Substitutions in a nanobody against a DUF465 protein

The target is a DUF465 domain-containing protein from Acidobacteriota.

Target sequence: MSYESIKAELLKNDAEFKRLYQEHQDCEGRLESIQEQGNLSADEETQAKAIKLHKLALKDRMESIIRSHSAT

Starting nanobody, numbered sequentially like the target: QVQLVESGGSLVQPGGSLRLSCAASGRTFDVNVMGWFRQAPGKEREFVAAIRRFSGGINYADSAKGRFTLSRDNTKNTVYLQMNSLKPDDTAVYYCAAITLREVGDSFVSVFYWGQGTQVTVSS

Computed backbone of the complex, before any changes:
Amino acid sequence: MSYESIKAELLKNDAEFKRLYQEHQDCEGRLESIQEQGNLSADEETQAKAIKLHKLALKDRMESIIRSHSAT
Amino acid sequence: QVQLVESGGSLVQPGGSLRLSCAASGRTFDVNVMGWFRQAPGKEREFVAAIRRFSGGINYADSAKGRFTLSRDNTKNTVYLQMNSLKPDDTAVYYCAAITLREVGDSFVSVFYWGQGTQVTVSS
């Protein structure tokens, strides 16, 4: 099965994967909103860095779930 | 839950190289990101580099690109930071970090684990 097929199935049927995906999308939206300001405060820079790291962790967890379905 | 031990910090001359190591132990199967941060005197701790534990994707801070290389061992529990072309501005305590995800209600939070730090000093 392809990566995209497995991802689509998980988005449809796996509650944990759906929550991970939604939170990853929320992180992307928050980063876009912060970056549109252009001239970030120190607090906004700190938030953006934290969001980027959280996004990396979410992505890795989703990738591990996808792989567990393809390795069978 | 996750313990991190750094090593390899030293005094080196400008232009020199160092290799830092960080070994993770404990409940490491939940670790999604491992990486390095640094803190120079009077400054805030800043991101240097991170590797996504499962996928192996690597991200570098701009200050590290082209000079630093992050890698890991076969277990994915030890990460290395190869630092080349070191400059006095790289002087800092280097901290290893591990990031896990904890489910809280309907969302996830990142939980950071930190090592004790290893001192890197670049001076002539």

All structures and effects on binding described here are computed predictions, not laboratory measurements.

1. With L101F and S110F, both in CDR3, the design underperforms the starting nanobody in silico by a wide margin. Originally the binder's Leu101 rests against target Ala57, Leu58 and Arg61, and its Ser110 hydrogen-bonds to target His54. Now the pose shifts: Phe101 meets target Glu23, Cys27 and His54, Phe110 meets Ile51 and His54, and the binder's Asn32 loses its hold on target Ala57 and Asp60. The two added rings may be too bulky for the original arrangement.

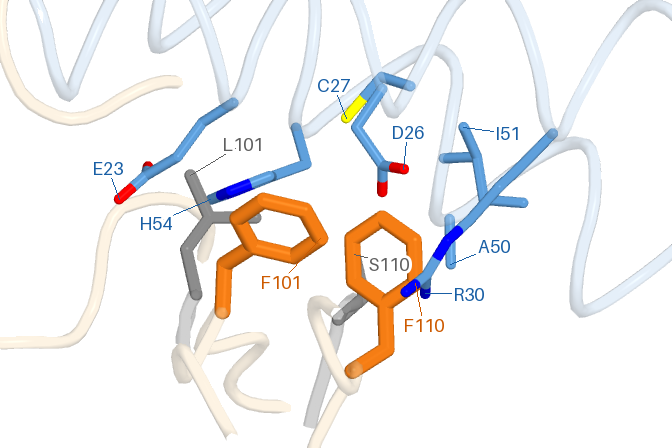
L101F and S110F near target Glu23, Cys27, Ile51 and His54, with the old binder laid onto the new pose, old side chains gray, new ones orange and target residues blue. Only one of the repeated predictions is pictured each time, with dashes for its possible hydrogen bonds; the text goes by what most predictions agree on, which may be fewer bonds.

2. Combining F54M in CDR2 with L101F greatly reduces predicted binding. In the starting nanobody, still the running best, Phe54 lies against target Asp60 and Ser64 and makes a backbone hydrogen bond to Asp60. The variant cannot be placed reliably, so its contacts are unknown. Suspicion falls on Phe101, shared with design 1, but the methionine may also contribute.

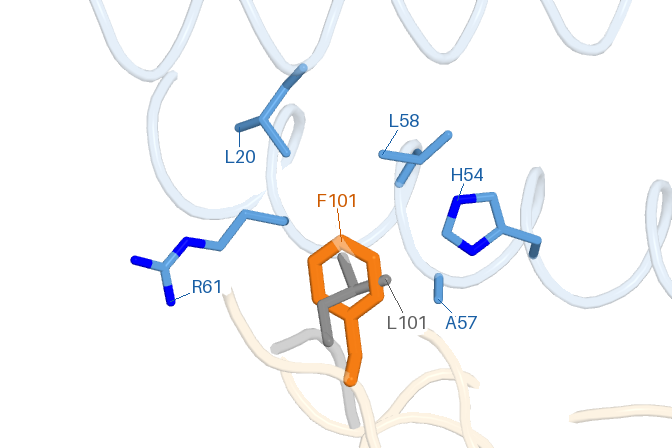
L101F with target Leu20, His54, Ala57, Leu58 and Arg61.

3. The CDR3 pair F108M and S110F ranks far lower than the running best. The binder's Phe108 normally covers target Arg19, Leu20, Glu23 and Leu58, while its backbone hydrogen-bonds to Glu23 and His54. No dependable pose emerges for the variant. Methionine keeps the hydrophobic character, whereas phenylalanine at 110 removes the hydroxyl that pairs with target His54, so the latter is a plausible but unproven cause.

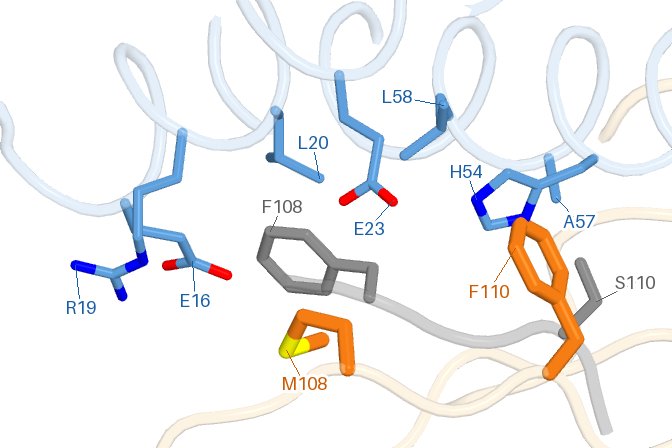
F108M and S110F, laid onto the earlier design's pose, near target Arg19, Leu20, Glu23, His54 and Leu58.

4. For R52W in CDR2 with F112N in CDR3, predicted binding is sharply reduced. The binder's Arg52 had lain along target Leu56, Lys59 and Asp60, and its Phe112 against target Leu53. The variant's position on the target is uncertain. A rigid indole may not fit where a flexible arginine does, and asparagine is a poor partner for leucine, but the two effects cannot be separated.

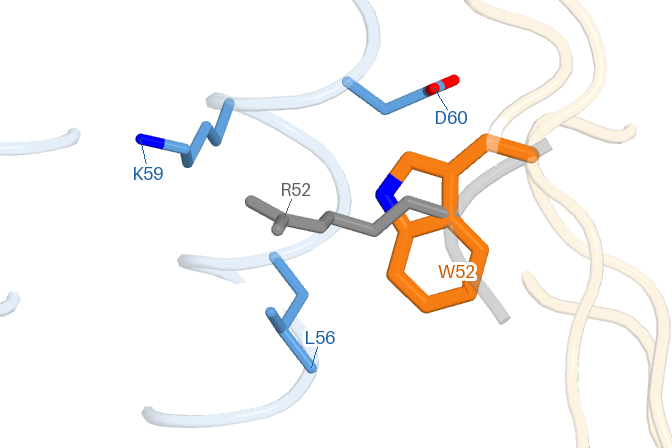
R52W with target Leu56, Lys59 and Asp60.

5. A design carrying L101F and D106F, both in CDR3, also ranks far lower. The binder's Asp106 only grazes target Arg19, so little direct contact is at stake there, whereas Leu101 is well engaged with target Ala57, Leu58 and Arg61. Without a trustworthy pose, the recurrence of Phe101 is the main clue, suggesting that leucine suits this site better.

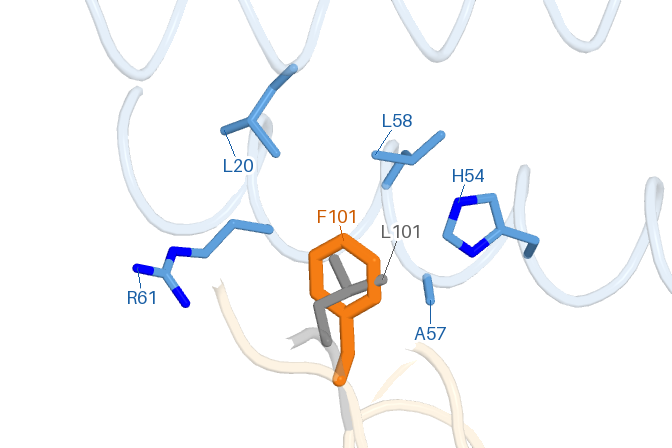
L101F beside target Leu20, His54, Ala57, Leu58 and Arg61.

6. R53V in CDR2 together with S107G in CDR3 outperforms the running best in silico. The binder's Val53 makes the same backbone hydrogen bond to target Asp60 that Arg53 did, and its Gly107, like the serine before it, scarcely reaches target Glu23. These unchanged contacts do not explain the gain. Both substitutions are carried forward, and this design becomes the running best.

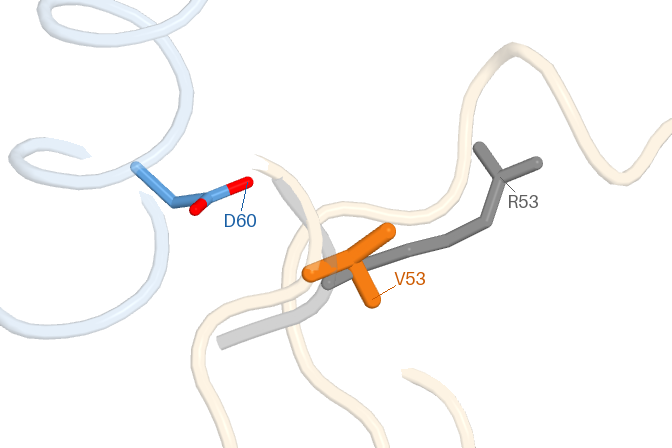
R53V next to target Asp60.

7. Introducing R52L and F108K leaves predicted binding greatly reduced. The binder's Leu52 touches target Leu56 and Ala57, no longer Lys59 and Asp60. Its Lys108 merely brushes target Glu23, giving up the packing and backbone hydrogen bonds of Phe108. The pose shifts, and the binder's Asn32 moves from target Asp60 and Arg61 to His54. A charged side chain probably cannot replace a hydrophobic one over target Leu20 and Leu58, although R52L may share responsibility.

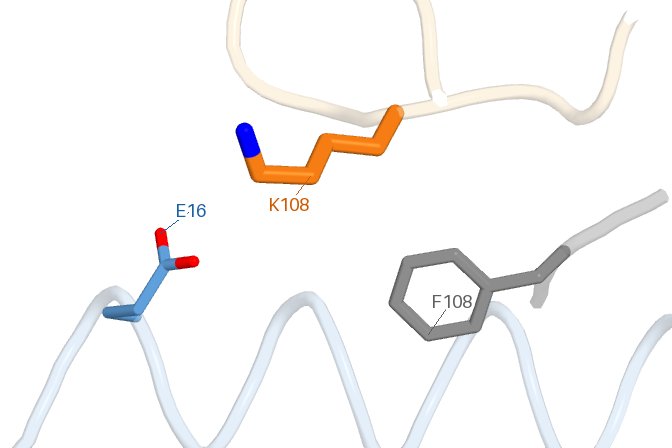
F108K and target Glu16, with the old binder laid onto the new pose.

8. Predicted binding is improved by F54L and N59W, both in CDR2. The binder's Asn59 had touched only target Leu56, while Trp59 spreads across Lys49, Lys52, Leu53 and Leu56. The binder's Leu54 keeps the backbone hydrogen bond to target Asp60, loses one that Phe54 made to Arg67, and lies against Glu63, Ser64 and Arg67. An indole suits leucines and the aliphatic stems of lysines, making it a likely contributor, though it is not tested alone. This design becomes the running best.

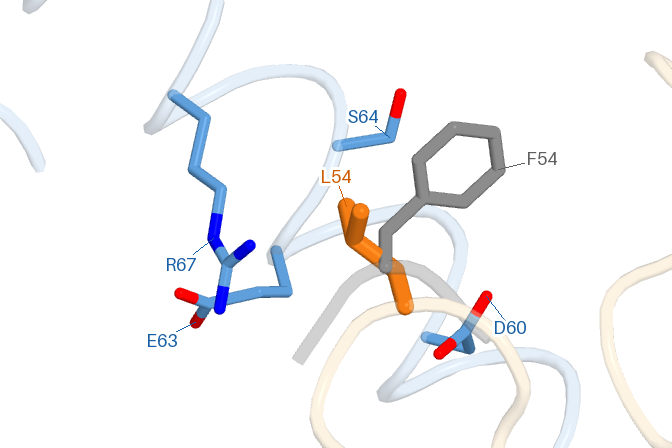
F54L with target Asp60, Glu63, Ser64 and Arg67.

9. With L54R and D106K, predicted binding is essentially unchanged. The binder's Arg54 forms a salt bridge with target Asp60 and restores the backbone hydrogen bond to Arg67, but no longer packs against Glu63 and Arg67. Its Lys106 stays as marginal to target Arg19 as the aspartate was. The salt bridge brings no net benefit, perhaps because charged groups give up favorable hydration in order to pair. Neither substitution is kept.

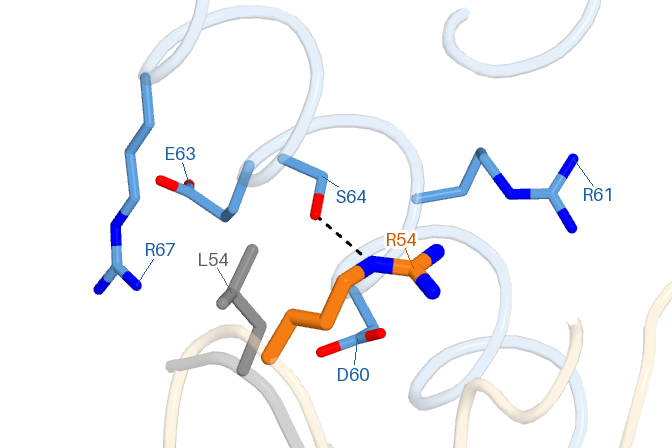
L54R with target Asp60, Arg61, Glu63, Ser64 and Arg67.

10. The CDR3 substitutions L101D and E103K make the design underperform heavily in silico. In the running best, Glu103 forms a salt bridge with target Arg19, although it also lies near the like-charged Glu16. The variant has no reliable pose. Lysine would be expected to repel target Arg19, and aspartate would bring a charge to the nonpolar surface of target Ala57 and Leu58. Either could account for the loss.

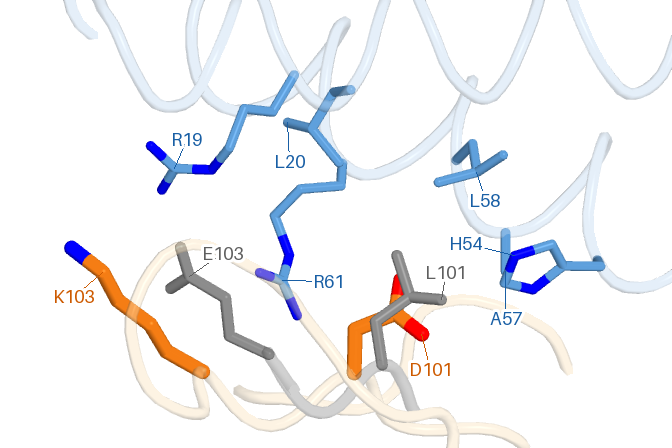
L101D and E103K, laid onto the earlier design's pose, near target Arg19, Ala57, Leu58 and Arg61.

11. Pairing L101H with S110R gives a design that ranks far lower than the running best. It too cannot be positioned with confidence. Histidine is more polar than the leucine it replaces against target Ala57 and Leu58, and arginine is much longer than the serine that hydrogen-bonds to target His54. Together with designs 1 and 3, this suggests limited room at binder position 110.

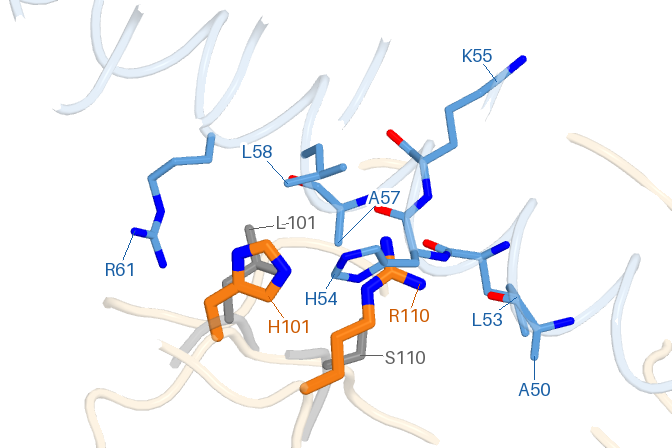
L101H and S110R, laid onto the earlier design's pose, near target Leu53, His54, Ala57, Leu58 and Arg61.

12. After R52G and L54T, both in CDR2, the design ranks higher. The binder's Gly52 hardly touches target Leu56 and Asp60, but it removes a positive charge from beside target Lys59. Thr54 packs on target Glu63, Ser64 and Arg67 as leucine did, and adds a backbone hydrogen bond to Arg67. The binder's Ser55 gains a hydrogen bond to target Asp60 and contact with Glu63, while its Trp59 loses contact with Leu56. Smaller side chains may let the loop settle more snugly around target Asp60. Both substitutions pass into the new running best.

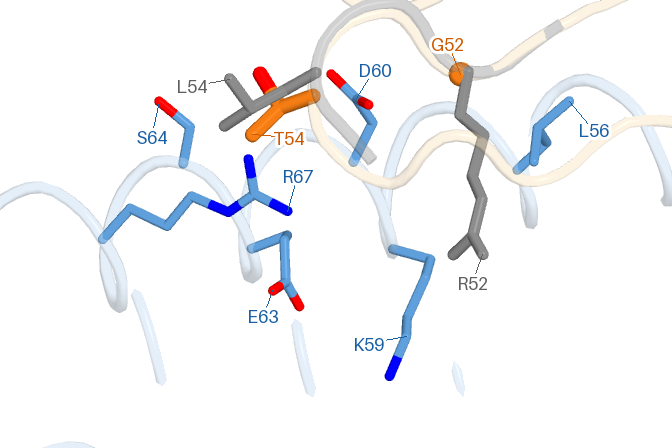
L54T and R52G with target Leu56, Lys59, Asp60, Glu63, Ser64 and Arg67.

13. T54G with G107W reduces predicted binding substantially. The binder's Gly54 keeps its backbone hydrogen bond to target Asp60, but loses the one to Arg67 and the packing against Glu63, Ser64 and Arg67. Its Trp107 now rests on target Glu23, evidently without compensating. Position 54 probably needs a side chain, although replacing glycine at 107 could also strain CDR3.

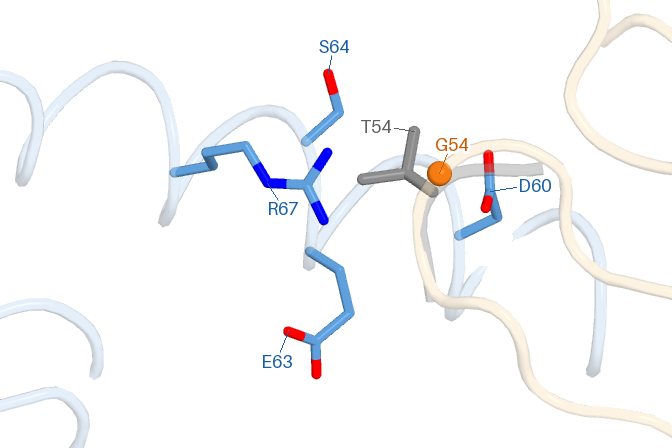
T54G with target Asp60, Glu63, Ser64 and Arg67.

14. The combination of G52T and L101F ranks lower than the running best. The binder's Thr52 packs against target Leu56 and Asp60, and its Phe101 keeps the leucine's partners while adding target His54. Elsewhere, the binder's Thr54 gains a hydrogen bond to target Asp60, but Ser55 loses one, along with its contact to Glu63, and Phe112 leaves target Leu53. The ring can therefore be accommodated here, but the added bulk at the two positions seems to displace useful neighboring contacts.

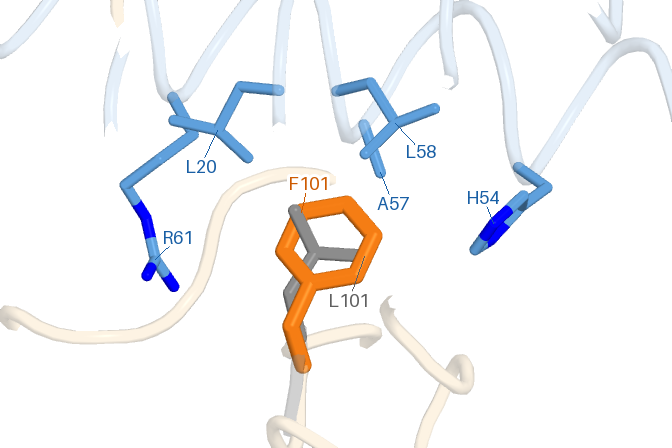
L101F among target Leu20, His54, Ala57, Leu58 and Arg61.

15. G52D and S55L, both in CDR2, underperform the running best in silico by a large margin. No credible pose is found for comparing contacts. Aspartate at binder position 52 would put a negative charge near target Asp60, and leucine at 55 lacks the serine hydroxyl that hydrogen-bonds to the same residue. Both may disturb the way this loop recognizes the carboxylate.

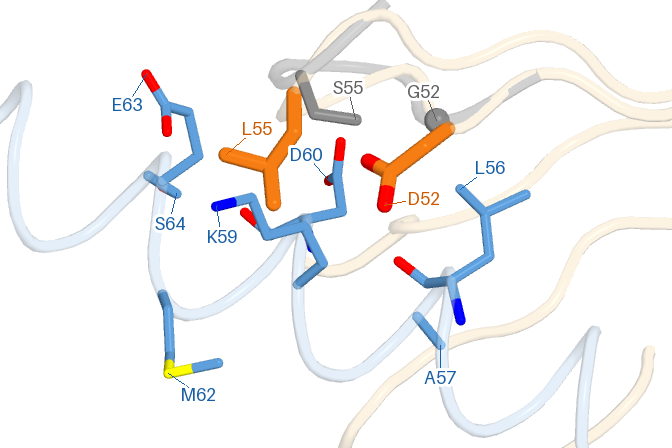
S55L and G52D, laid onto the earlier design's pose, near target Leu56, Lys59, Asp60 and Glu63.

16. Under D106L and F108I, predicted binding is about unchanged. The binder's Leu106 remains peripheral to target Arg19. Its Ile108 covers target Arg19, Leu20, Glu23 and Leu58 as phenylalanine did, keeping the backbone hydrogen bond to His54 but not that to Glu23. The binder's Asp30 gains a backbone hydrogen bond to target Arg61, while its Phe112 loses contact with Leu53. Position 108 apparently does not require an aromatic ring. The running best stands.

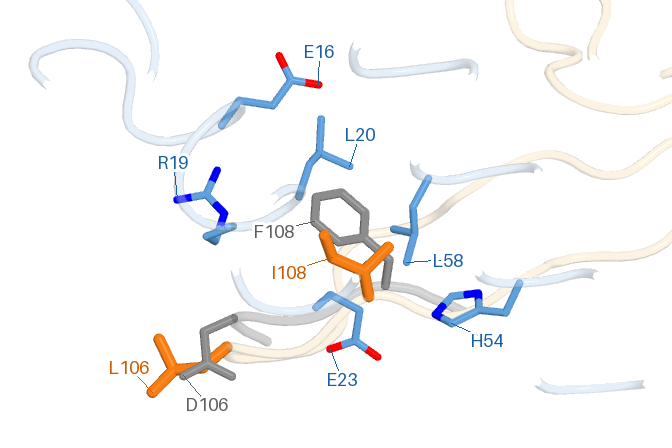
F108I and D106L with target Glu16, Arg19, Leu20, Glu23, His54 and Leu58.

The best design overall is design 12, which differs from the start by R52G, R53V, F54T, N59W and S107G. It ranks far higher than the starting nanobody, and its interface is predicted with confidence.

Its sequence: QVQLVESGGSLVQPGGSLRLSCAASGRTFDVNVMGWFRQAPGKEREFVAAIGVTSGGIWYADSAKGRFTLSRDNTKNTVYLQMNSLKPDDTAVYYCAAITLREVGDGFVSVFYWGQGTQVTVSS

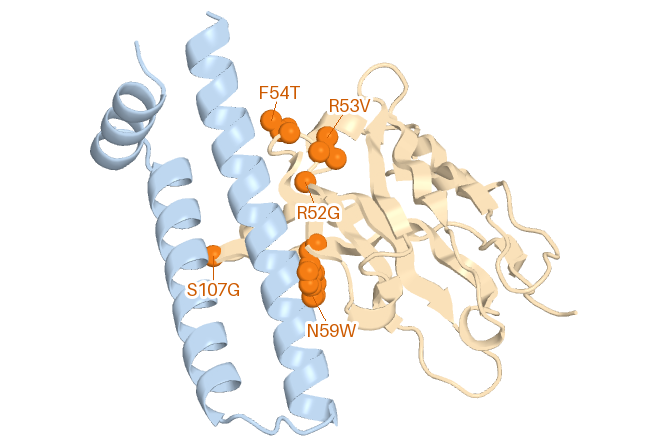
The whole final complex, with the target pale blue, the binder pale orange and side chains that differ from the start as orange spheres.

On this helical target, the predictions favor hydrogen bonds around Asp60 and hydrophobic cover for the neighboring leucines. Target Asp60 pairs with the binder's Asn32, the backbone of positions 53 to 55 and the hydroxyl of Ser55. The preferred loop has glycine at 52 and a side chain at 54, such as threonine, that reaches target Glu63, Ser64 and Arg67. Tryptophan at binder position 59 covers target Lys49, Lys52 and Leu53, and that leucine also meets the binder's Phe47, Ile99 and Phe112.

In CDR3, the predictions favor leucine at 101 against target Ala57, Leu58 and Arg61, glutamate at 103 opposite Arg19, phenylalanine or isoleucine at 108 over Leu20 and Leu58, and a small hydrogen-bonding serine at 110 beside His54. Binder position 106 accepts aspartate, lysine or leucine. Because substitutions always come in pairs, what to avoid is inferred: rings or charge at binder position 101, positive charge at 103 or 108, bulk at 107 or 110, tryptophan or aspartate at 52, and loss of the side chain at 54 or the hydroxyl at 55.